# Designing a nanobody against the ribosomal processing cysteine protease Prp

The target is Prp from a Clostridiales bacterium: MIRVFVQYGQDGLIREFAVKGHAGHGEAGRDIVCAAVSAVAQTAVIGLTDVVGICPKMVQKDGLLHCILPDGMSEREQAMAGTVLRTMFAGLKSIKCGYPNLLSIVEREVD

The starting nanobody, numbered sequentially along its chain: QVQLVESGGGLVQAGDSLRLACAASGITGDPRIMGWFRQAPGKEREYIARISWRSPITYYADSVKGRYTISRDNAKNTAYLQMNSLKPEDTANYYCAAYVMEYDDGVLYARMYWGQGTQVTVSS

A model of the two together, with the target as the first chain:
């Protein structure tokens, strides 16, 4: 199962996300779901660096992509990063609708 | 080993221009952003300009907007900072920084590299 975690800040913007695990093997569509989730999440990181122009903290290895937005973003950068990450999240929700047993999504608010 | 070497600093008079260069070497990863910080004596380091390495997206701090221009030459792995209409308050040590996506033992990291700095002094 692929697990998606999203952490919101006090402003309601996504500040951090992680994609963990694998869809598993031996079932139809598993390779496609892993590829789709990976492409959506990695494209979001590229959007942050190449379209917004910010420097997130990022680690990627087998079974993990973890991304944390930087401190000190301008208002314009916060709005643009928010749009990129909301677009990513909408895409991941759409994949979950098609493959509900392969993807779980957890959203966390500020304490 | 990523290394950043700044050049072009010096002593100038108010109203003059300077062009800083930051030459990067040893890049084995995927550079995404290069930029400039500055630090005046007794003050906090300020992020003043950055440029995306693969798109035309730039950022400028309000303190330098309209006077400074960042540019890049990807073939030389070099970022430039054109500083016009310099003021005494622009006196600082100027540091280059690079944000690079790199593999280390099968893990992809985003890493920030720093240069040694080049001094810019603007006299009245």
């Amino acid at each position: 199962m692929i697990r998606v975690f999203v952490q919101y800040g006090q402003d309601g913007l996504i500040r951090e996300f992680a994609v963990k695990g694998h869809a598993g093997h031996g079932e139809a569509g598993r390779d496609i779901v892993c590829a789709a989730v990976s492409a959506v999440a990695q494209t979001a990181v590229i959007g942050l660096t190449d379209v917004v122009g910010i420097c997130p903290k990022m680690v990627q290895k087998d079974g993990l992509l973890h991304c944390i937005l930087p401190d000190g973003m301008s208002e314009r950068e916060q709005a643009m990063a928010g749009t990129v990450l909301r677009t990513m999240f909408a895409g991941l929700k759409s994949i979950k609708c098609g493959y509900p047993n392969l993807l779980s999504i957890v959203e966390r608010e500020v304490d | 080993q990523v290394q950043l070497v700044e050049s072009g600093g010096g002593l100038v008079q108010a109203g003059d221009s300077l062009r800083l260069a930051c030459a990067a070497s040893g890049i084995t990863g995927d550079p995404r952003i290069m930029g400039w910080f500055r630090q005046a004596p007794g003050k906090e380091r300020e992020y003043i300009a950055r440029i995306s390495w693969r798109s035309p997206i730039t950022y400028y701090a309000d303190s330098v907007k309209g006077r400074y221009t960042i540019s890049r030459d990807n073939a030389k792995n070099t970022a430039y900072l054109q500083m016009n209409s310099l003021k005494p308050e622009d006196t600082a040590n100027y540091y280059c920084a690079a944000y690079v996506m790199e593999y280390d033992d099968g893990v992809l990291y985003a890493r920030m590299y720093w240069g040694q700095g080049t001094q810019v002094t603007v006299s009245s």

All structures and binding effects described here are predicted by computation, and none has been measured in the laboratory.

## Step 1: p.Arg54Lys and p.Tyr99Ser

The starting nanobody is our template, the design against which swaps are compared. Its Arg54, in CDR2, forms a salt bridge with target Asp50. Its Tyr99, in CDR3, rests against the target loop at Cys55 and Pro56 and hydrogen-bonds to the Pro56 backbone.

Swapping in lysine and serine is predicted to impair binding severely. No reliable bound arrangement emerges, so new contacts cannot be read. Lysine keeps the charge while serine gives up a whole ring, which makes position 99 the likelier cause, though the pair cannot be separated.

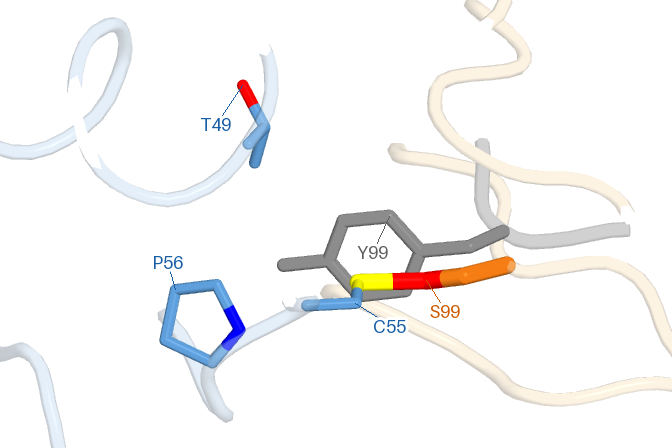
The p.Tyr99Ser swap near target Thr49, Cys55 and Pro56, with the old side chain gray, the new one orange and target residues blue, as in all close-ups. In every panel, a dashed line is a polar contact in that particular model; some don't hold up in repeat predictions, and the text doesn't count them.

## Step 2: p.Ser55Ala and p.Leu108Tyr

Binder Ser55 hydrogen-bonds to the backbone of target Asp50. Binder Leu108 lies against target Met58 and Gln60, pairing backbone to backbone with the latter.

With both swaps, predicted binding is reduced. Tyr108 keeps the leucine's contacts, but Ala55 only grazes target Asp50, and binder Ser52 loses its bond to the target Thr49 backbone. A looser CDR2 may be responsible, although neither swap is tested alone.

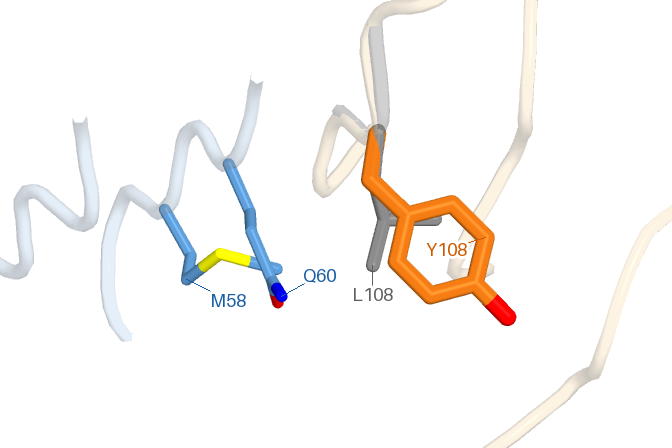
The p.Leu108Tyr swap beside target Met58 and Gln60.

## Step 3: p.Ser52Arg and p.Ser55Thr

These two binder serines hydrogen-bond to the backbone of a target helix, Ser52 at Thr49 and Ser55 at Asp50.

The pair is predicted to weaken binding greatly. Arg52 reaches target Asp50 and bonds to its backbone, while Thr55 finds no lasting partner. Binder Arg32 gains a salt bridge to that aspartate, but binder Arg54 loses its own. One reading is that another long, positive side chain crowds this corner.

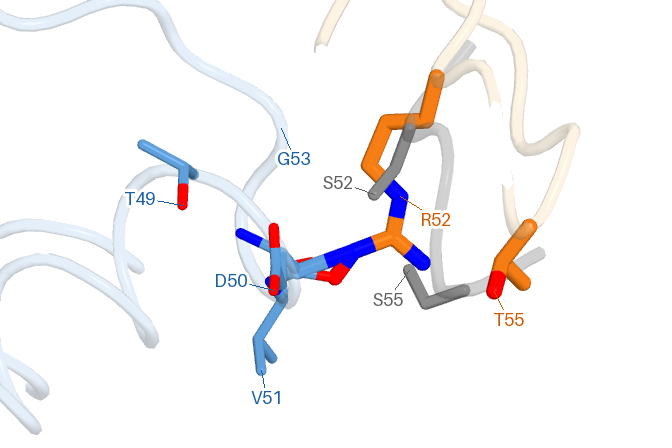
The p.Ser52Arg and p.Ser55Thr swaps with target Thr49, Asp50, Val51 and Gly53.

## Step 4: p.Ser55Leu

Binder Ser55, with its hydrogen bond to the target Asp50 backbone, now changes alone.

Leucine is predicted to improve binding. It lies against target Asp50 in place of the bond, and its neighbors adjust: binder Arg32 gains a salt bridge to Asp50, while binder Ser52 releases target Thr49. The serine's bond is evidently dispensable, perhaps provided that the replacement covers enough surface, as the shorter alanine and threonine do not. Leu55 joins the template.

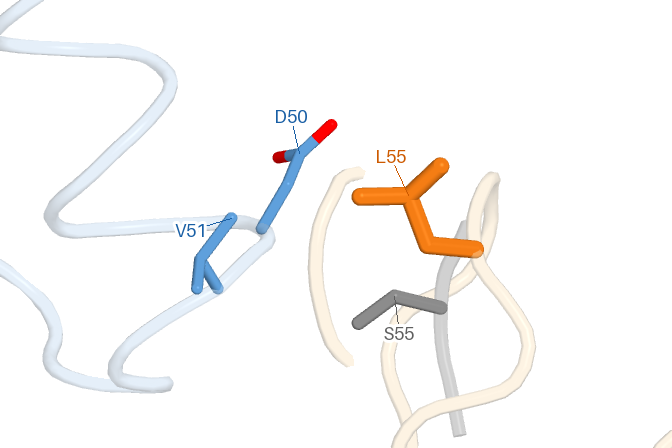
The p.Ser55Leu swap beside target Asp50 and Val51.

## Step 5: p.Arg50Asn

Binder Arg50, in CDR2, touches target Gly53, hydrogen-bonds to its backbone and forms a salt bridge with target Glu77.

Predicted binding is sharply reduced by asparagine. Asn50 still bonds to the Gly53 backbone, but it is short and neutral, and the salt bridge disappears. This suggests that arginine's reach and charge matter here.

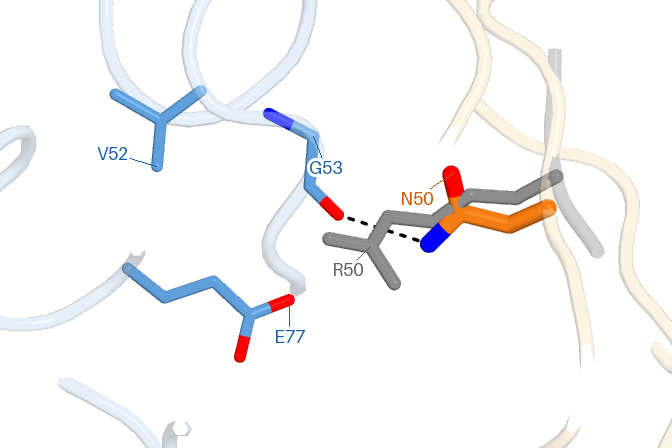
The p.Arg50Asn swap with target Val52, Gly53 and Glu77.

## Step 6: p.Tyr99Asp

In the current template, binder Tyr99 covers target Thr49, Cys55 and Pro56 and bonds to the Pro56 backbone.

Aspartate is predicted to impair binding heavily, and the complex cannot be modelled with confidence. Replacing a ring with a small charged group probably suits this largely nonpolar patch poorly, since burying a charge means stripping away its water.

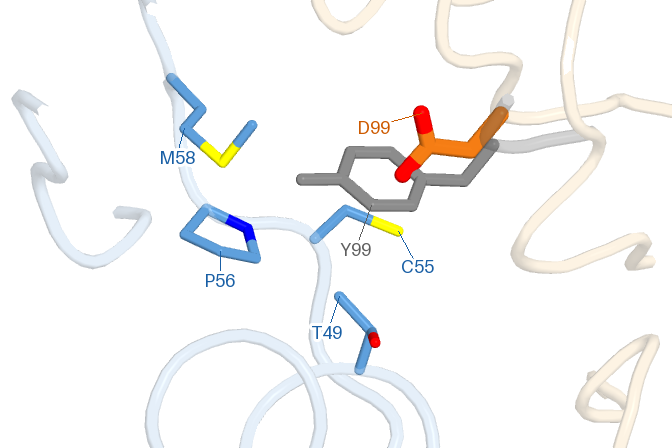
The p.Tyr99Asp swap near target Thr49, Cys55, Pro56 and Met58.

## Step 7: p.Leu108Val

Binder Leu108 touches target Gln60, on a strand, and their backbones share a hydrogen bond.

With valine, predicted binding is essentially unchanged. The backbone bond survives while the side-chain contact goes, and binder Tyr59 picks up target Gly53. The leucine side chain seems to contribute little, but with no clear gain it stays in the template.

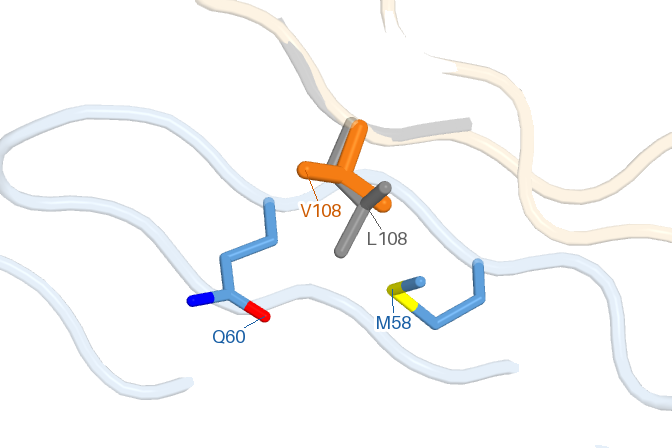
The p.Leu108Val swap beside target Met58 and Gln60.

## Step 8: p.Leu108Pro

The same binder leucine, paired with target Gln60, is now swapped for proline.

Again predicted binding is about the same. Proline has no amide hydrogen to donate, and the backbone bond is lost. CDR3 rearranges: Pro108 meets target Gln42, Met58 and Leu65, and binder Asp104 bonds to target Gln60, while binder Val107 and Tyr109 leave their former partners. Gains may offset losses in this adaptable stretch. The template keeps Leu108.

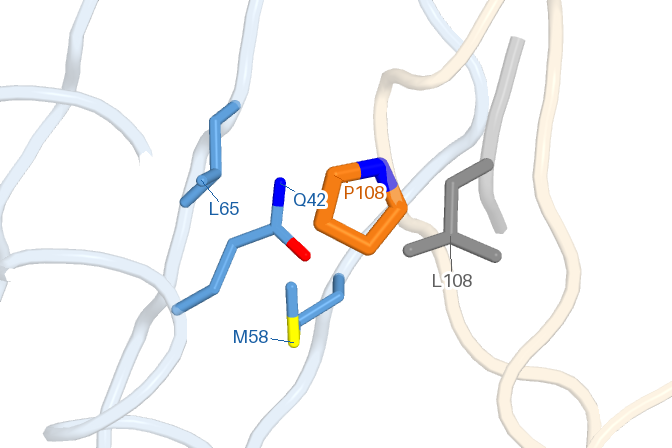
The p.Leu108Pro swap with target Gln42, Met58 and Leu65, the old binder overlaid on the new pose.

## Step 9: p.Arg32Asn and p.Ala110Arg

Binder Arg32, in CDR1, hydrogen-bonds to target Thr49 and forms a salt bridge with target Asp50. Binder Ala110 sits against target Met58, with their backbones paired.

Together the swaps are predicted to weaken binding drastically, leaving no trustworthy model of the complex. Asparagine cannot form the salt bridge, and arginine may be too large for the alanine's place. Either could account for the loss.

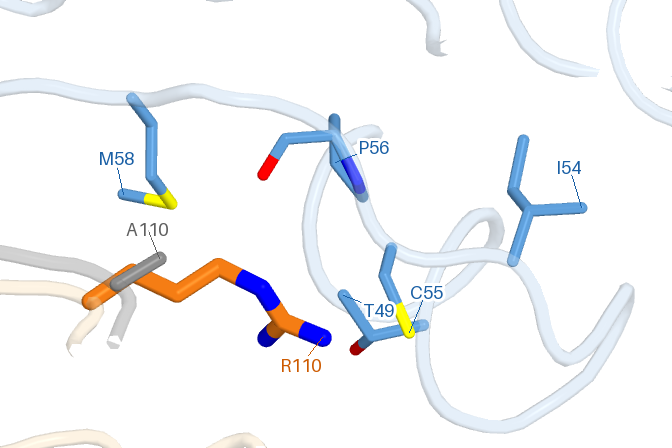
The p.Ala110Arg swap near target Thr49, Ile54, Cys55, Pro56 and Met58.

## Step 10: p.Ile33Leu and p.Met101Phe

Binder Ile33 touches target Thr49 and Gly53, while binder Met101 touches only target Met58.

Predicted binding is improved. Leu33 retains just Gly53, but Phe101 spreads across target Val45, Thr49 and Met58. Binder Tyr59 also gains contact with target Gly53 and a bond to the target Asp50 backbone. A ring spanning the nonpolar surface between helix and strand is a plausible explanation, though the credit belongs to the pair. Both swaps enter the template.

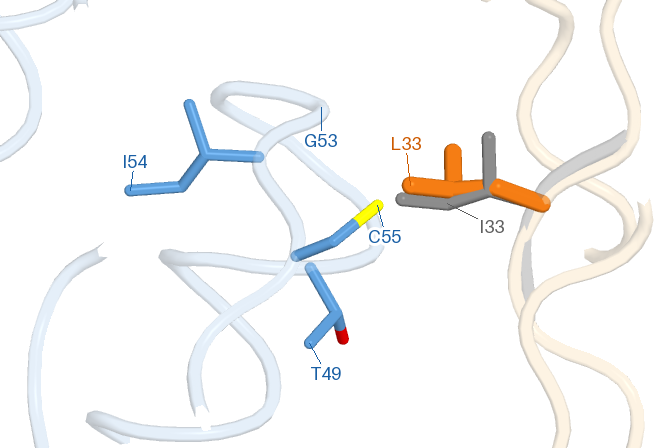
The p.Ile33Leu swap with target Thr49, Gly53, Ile54 and Cys55.

## Step 11: p.Tyr99Asn

In the new template, binder Tyr99 still covers target Thr49, Cys55 and Pro56 and bonds to the Pro56 backbone.

Asparagine is predicted to weaken binding. Of those partners it keeps only Cys55, and the salt bridge from binder Arg32 to target Asp50 also goes. Asparagine can donate hydrogen bonds, but it is probably too short to stand in for tyrosine.

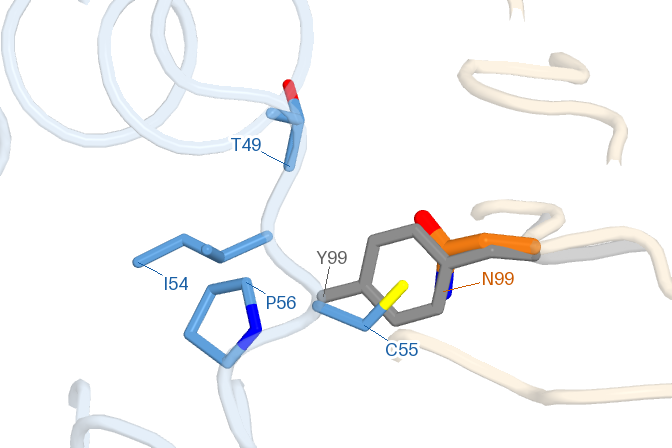
The p.Tyr99Asn swap with target Thr49, Ile54, Cys55 and Pro56.

## Step 12: p.Tyr99Trp

Here tryptophan takes the place of binder Tyr99 against target Thr49, Cys55 and Pro56.

This swap is predicted to impair binding substantially. Trp99 touches only Cys55 and makes no bond to Pro56. Nearby, binder Ala110 loses its packing against target Met58, and binder Met112 leaves target Cys55. Aromatic character is apparently not enough, and the wider ring may displace its neighbors.

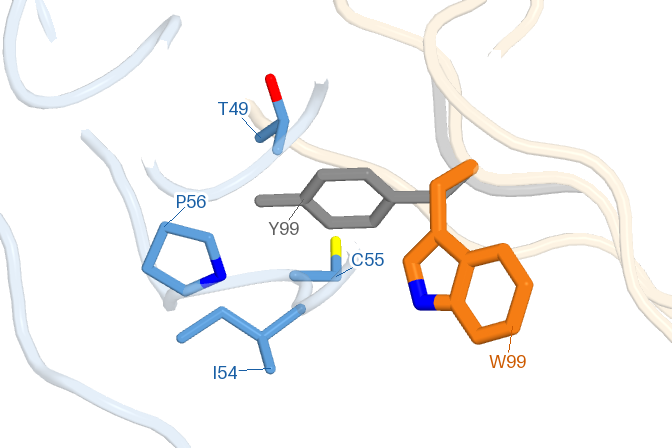
The p.Tyr99Trp swap with target Thr49, Ile54, Cys55 and Pro56.

## Step 13: p.Ala110Val

Binder Ala110 nestles against target Met58 and shares a backbone hydrogen bond with it.

Valine reduces predicted binding. It still touches Met58, but the backbone bond is gone, and binder Tyr59 loses some of its hold on target Asp50 and Val51. The branched side chain likely holds the two backbones apart, which would fit the result with arginine in step 9.

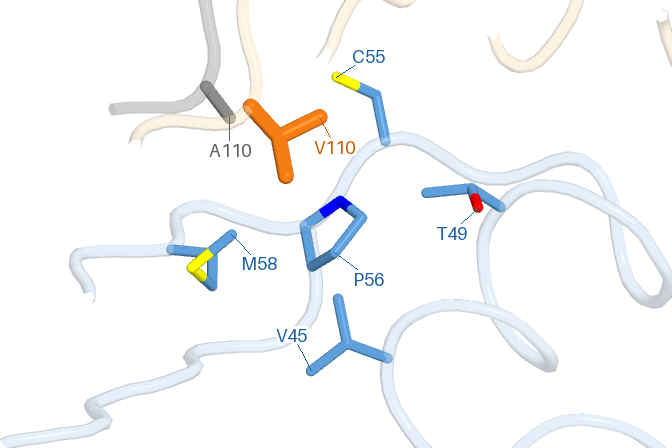
The p.Ala110Val swap with target Val45, Thr49, Cys55, Pro56 and Met58.

## Step 14: p.Phe101Trp

Binder Phe101 lies across target Val45, Thr49 and Met58.

With tryptophan, predicted binding is effectively unchanged. Trp101 keeps all these partners and adds target Ile46. This site appears to have room for a larger ring, but extra contact does not necessarily bring a gain. Phe101 remains in the template.

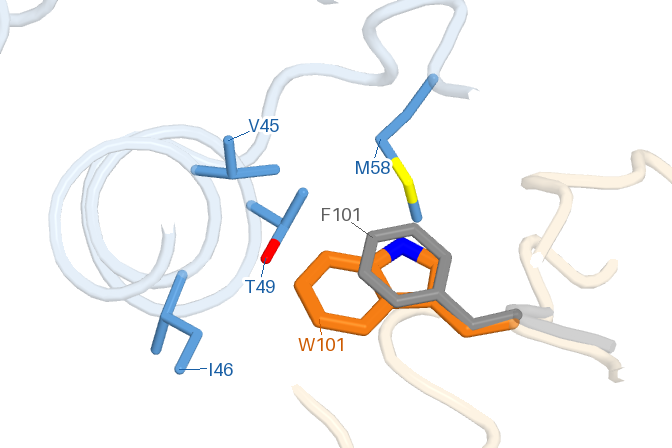
The p.Phe101Trp swap with target Val45, Ile46, Thr49 and Met58.

## Step 15: p.Arg50Gly and p.Arg54Lys

Binder Arg50 bonds to the target Gly53 backbone and pairs its charge with target Glu77. Binder Arg54 pairs with target Asp50.

Replacing both is predicted to weaken binding. Gly50 makes no sustained contact and Lys54 only brushes Asp50, so the loss of both salt bridges is a likely cause. The contacts do not explain why the drop is milder than with asparagine alone in step 5, which used an earlier template.

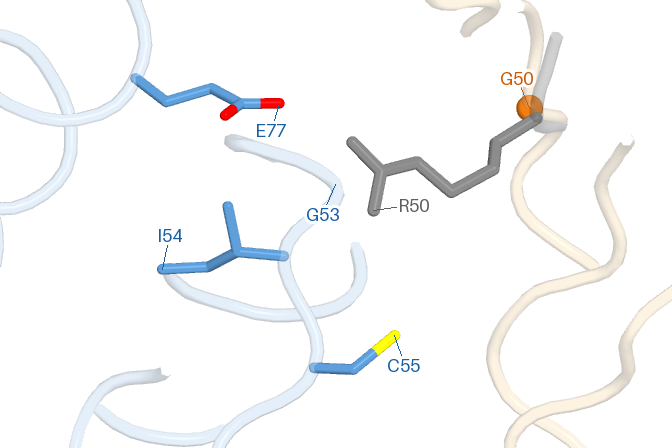
The p.Arg50Gly swap with target Gly53, Ile54, Cys55 and Glu77.

## Step 16: p.Asp104Glu and p.Ala110Ser

Binder Asp104 has no regular partner on the target, whereas binder Ala110 touches target Met58 and pairs with its backbone.

Predicted binding is little changed. Glu104 also stays free of the target. Ser110 preserves the alanine's contacts and adds hydrogen bonds to the backbone of target Pro56 and Met58. Serine seems small enough to fit, but its new bonds may only repay the cost of shedding water. Neither swap is kept.

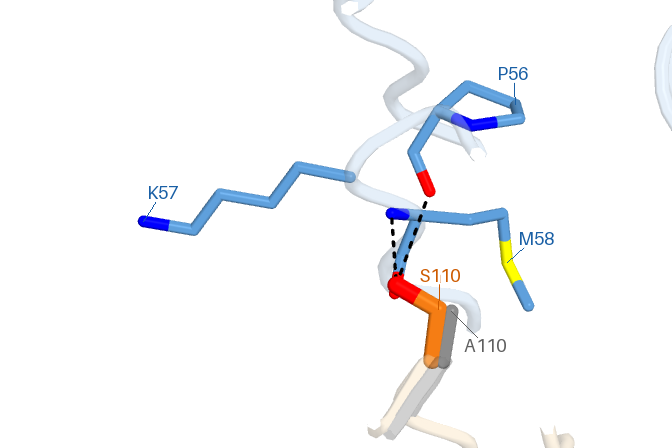
The p.Ala110Ser swap with target Pro56, Lys57 and Met58.

## Step 17: p.Tyr99Leu and p.Phe101Tyr

Binder Tyr99 covers target Thr49, Cys55 and Pro56, bonding to the Pro56 backbone. Binder Phe101 covers target Val45, Thr49 and Met58.

The combination is predicted to impair binding. Leu99 keeps Thr49 and Cys55 but loses Pro56 entirely. Tyr101 gains a hydrogen bond to Thr49 but gives up Val45, and several CDR2 contacts shift. Either swap may contribute, although losing the Pro56 bond echoes steps 11 and 12.

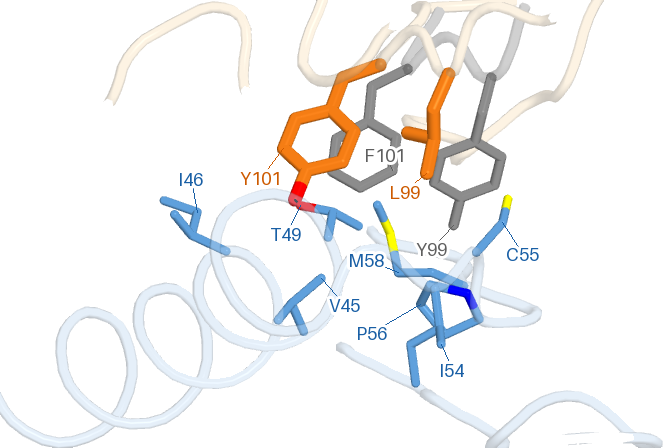
The p.Tyr99Leu and p.Phe101Tyr swaps with target Val45, Ile46, Thr49, Ile54, Cys55, Pro56 and Met58.

## The resulting design

The best design is the template from step 10, carrying p.Ile33Leu, p.Ser55Leu and p.Met101Phe. It is predicted to strengthen binding relative to the starting nanobody, and its interface is modelled with confidence.

Its sequence: QVQLVESGGGLVQAGDSLRLACAASGITGDPRLMGWFRQAPGKEREYIARISWRLPITYYADSVKGRYTISRDNAKNTAYLQMNSLKPEDTANYYCAAYVFEYDDGVLYARMYWGQGTQVTVSS

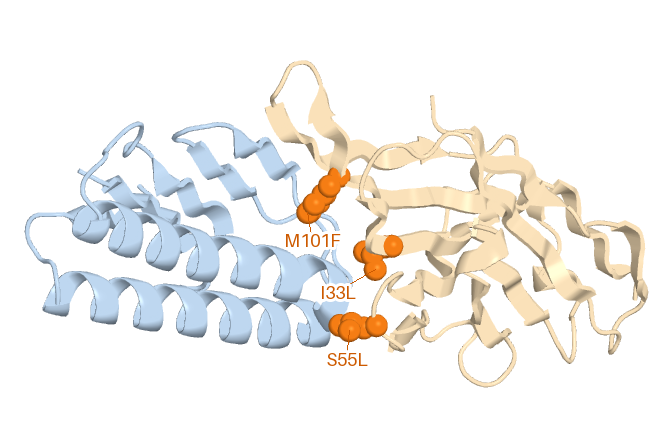
The whole final complex, with the target pale blue, the binder pale orange and the side chains that differ from the start as orange spheres.

## What this target wants from a binder

The predictions favor tyrosine at binder position 99, covering target Thr49, Cys55 and Pro56 and bonding to the Pro56 backbone. Every design that replaces it fares worse, whether the substitute is smaller, larger or charged.

They also favor arginine at binder position 50, reaching target Gly53 and Glu77. Binder Arg32 and Arg54 meet target Asp50 and appear worth keeping, though they are changed only alongside other residues. Leucine is preferred over serine at binder position 55, against the same aspartate.

For target Val45, Thr49 and Met58, the predictions favor phenylalanine or tryptophan at binder position 101, both assessed with Leu33 present. Binder position 110 suits a small residue, alanine or serine, that lets its backbone pair with target Met58. Binder position 108 is more forgiving and accepts valine or proline.

The changes to avoid, on these predictions, are replacing binder Tyr99, shortening binder Arg50, adding bulk at binder position 110, and combining Arg52 with Thr55 in CDR2.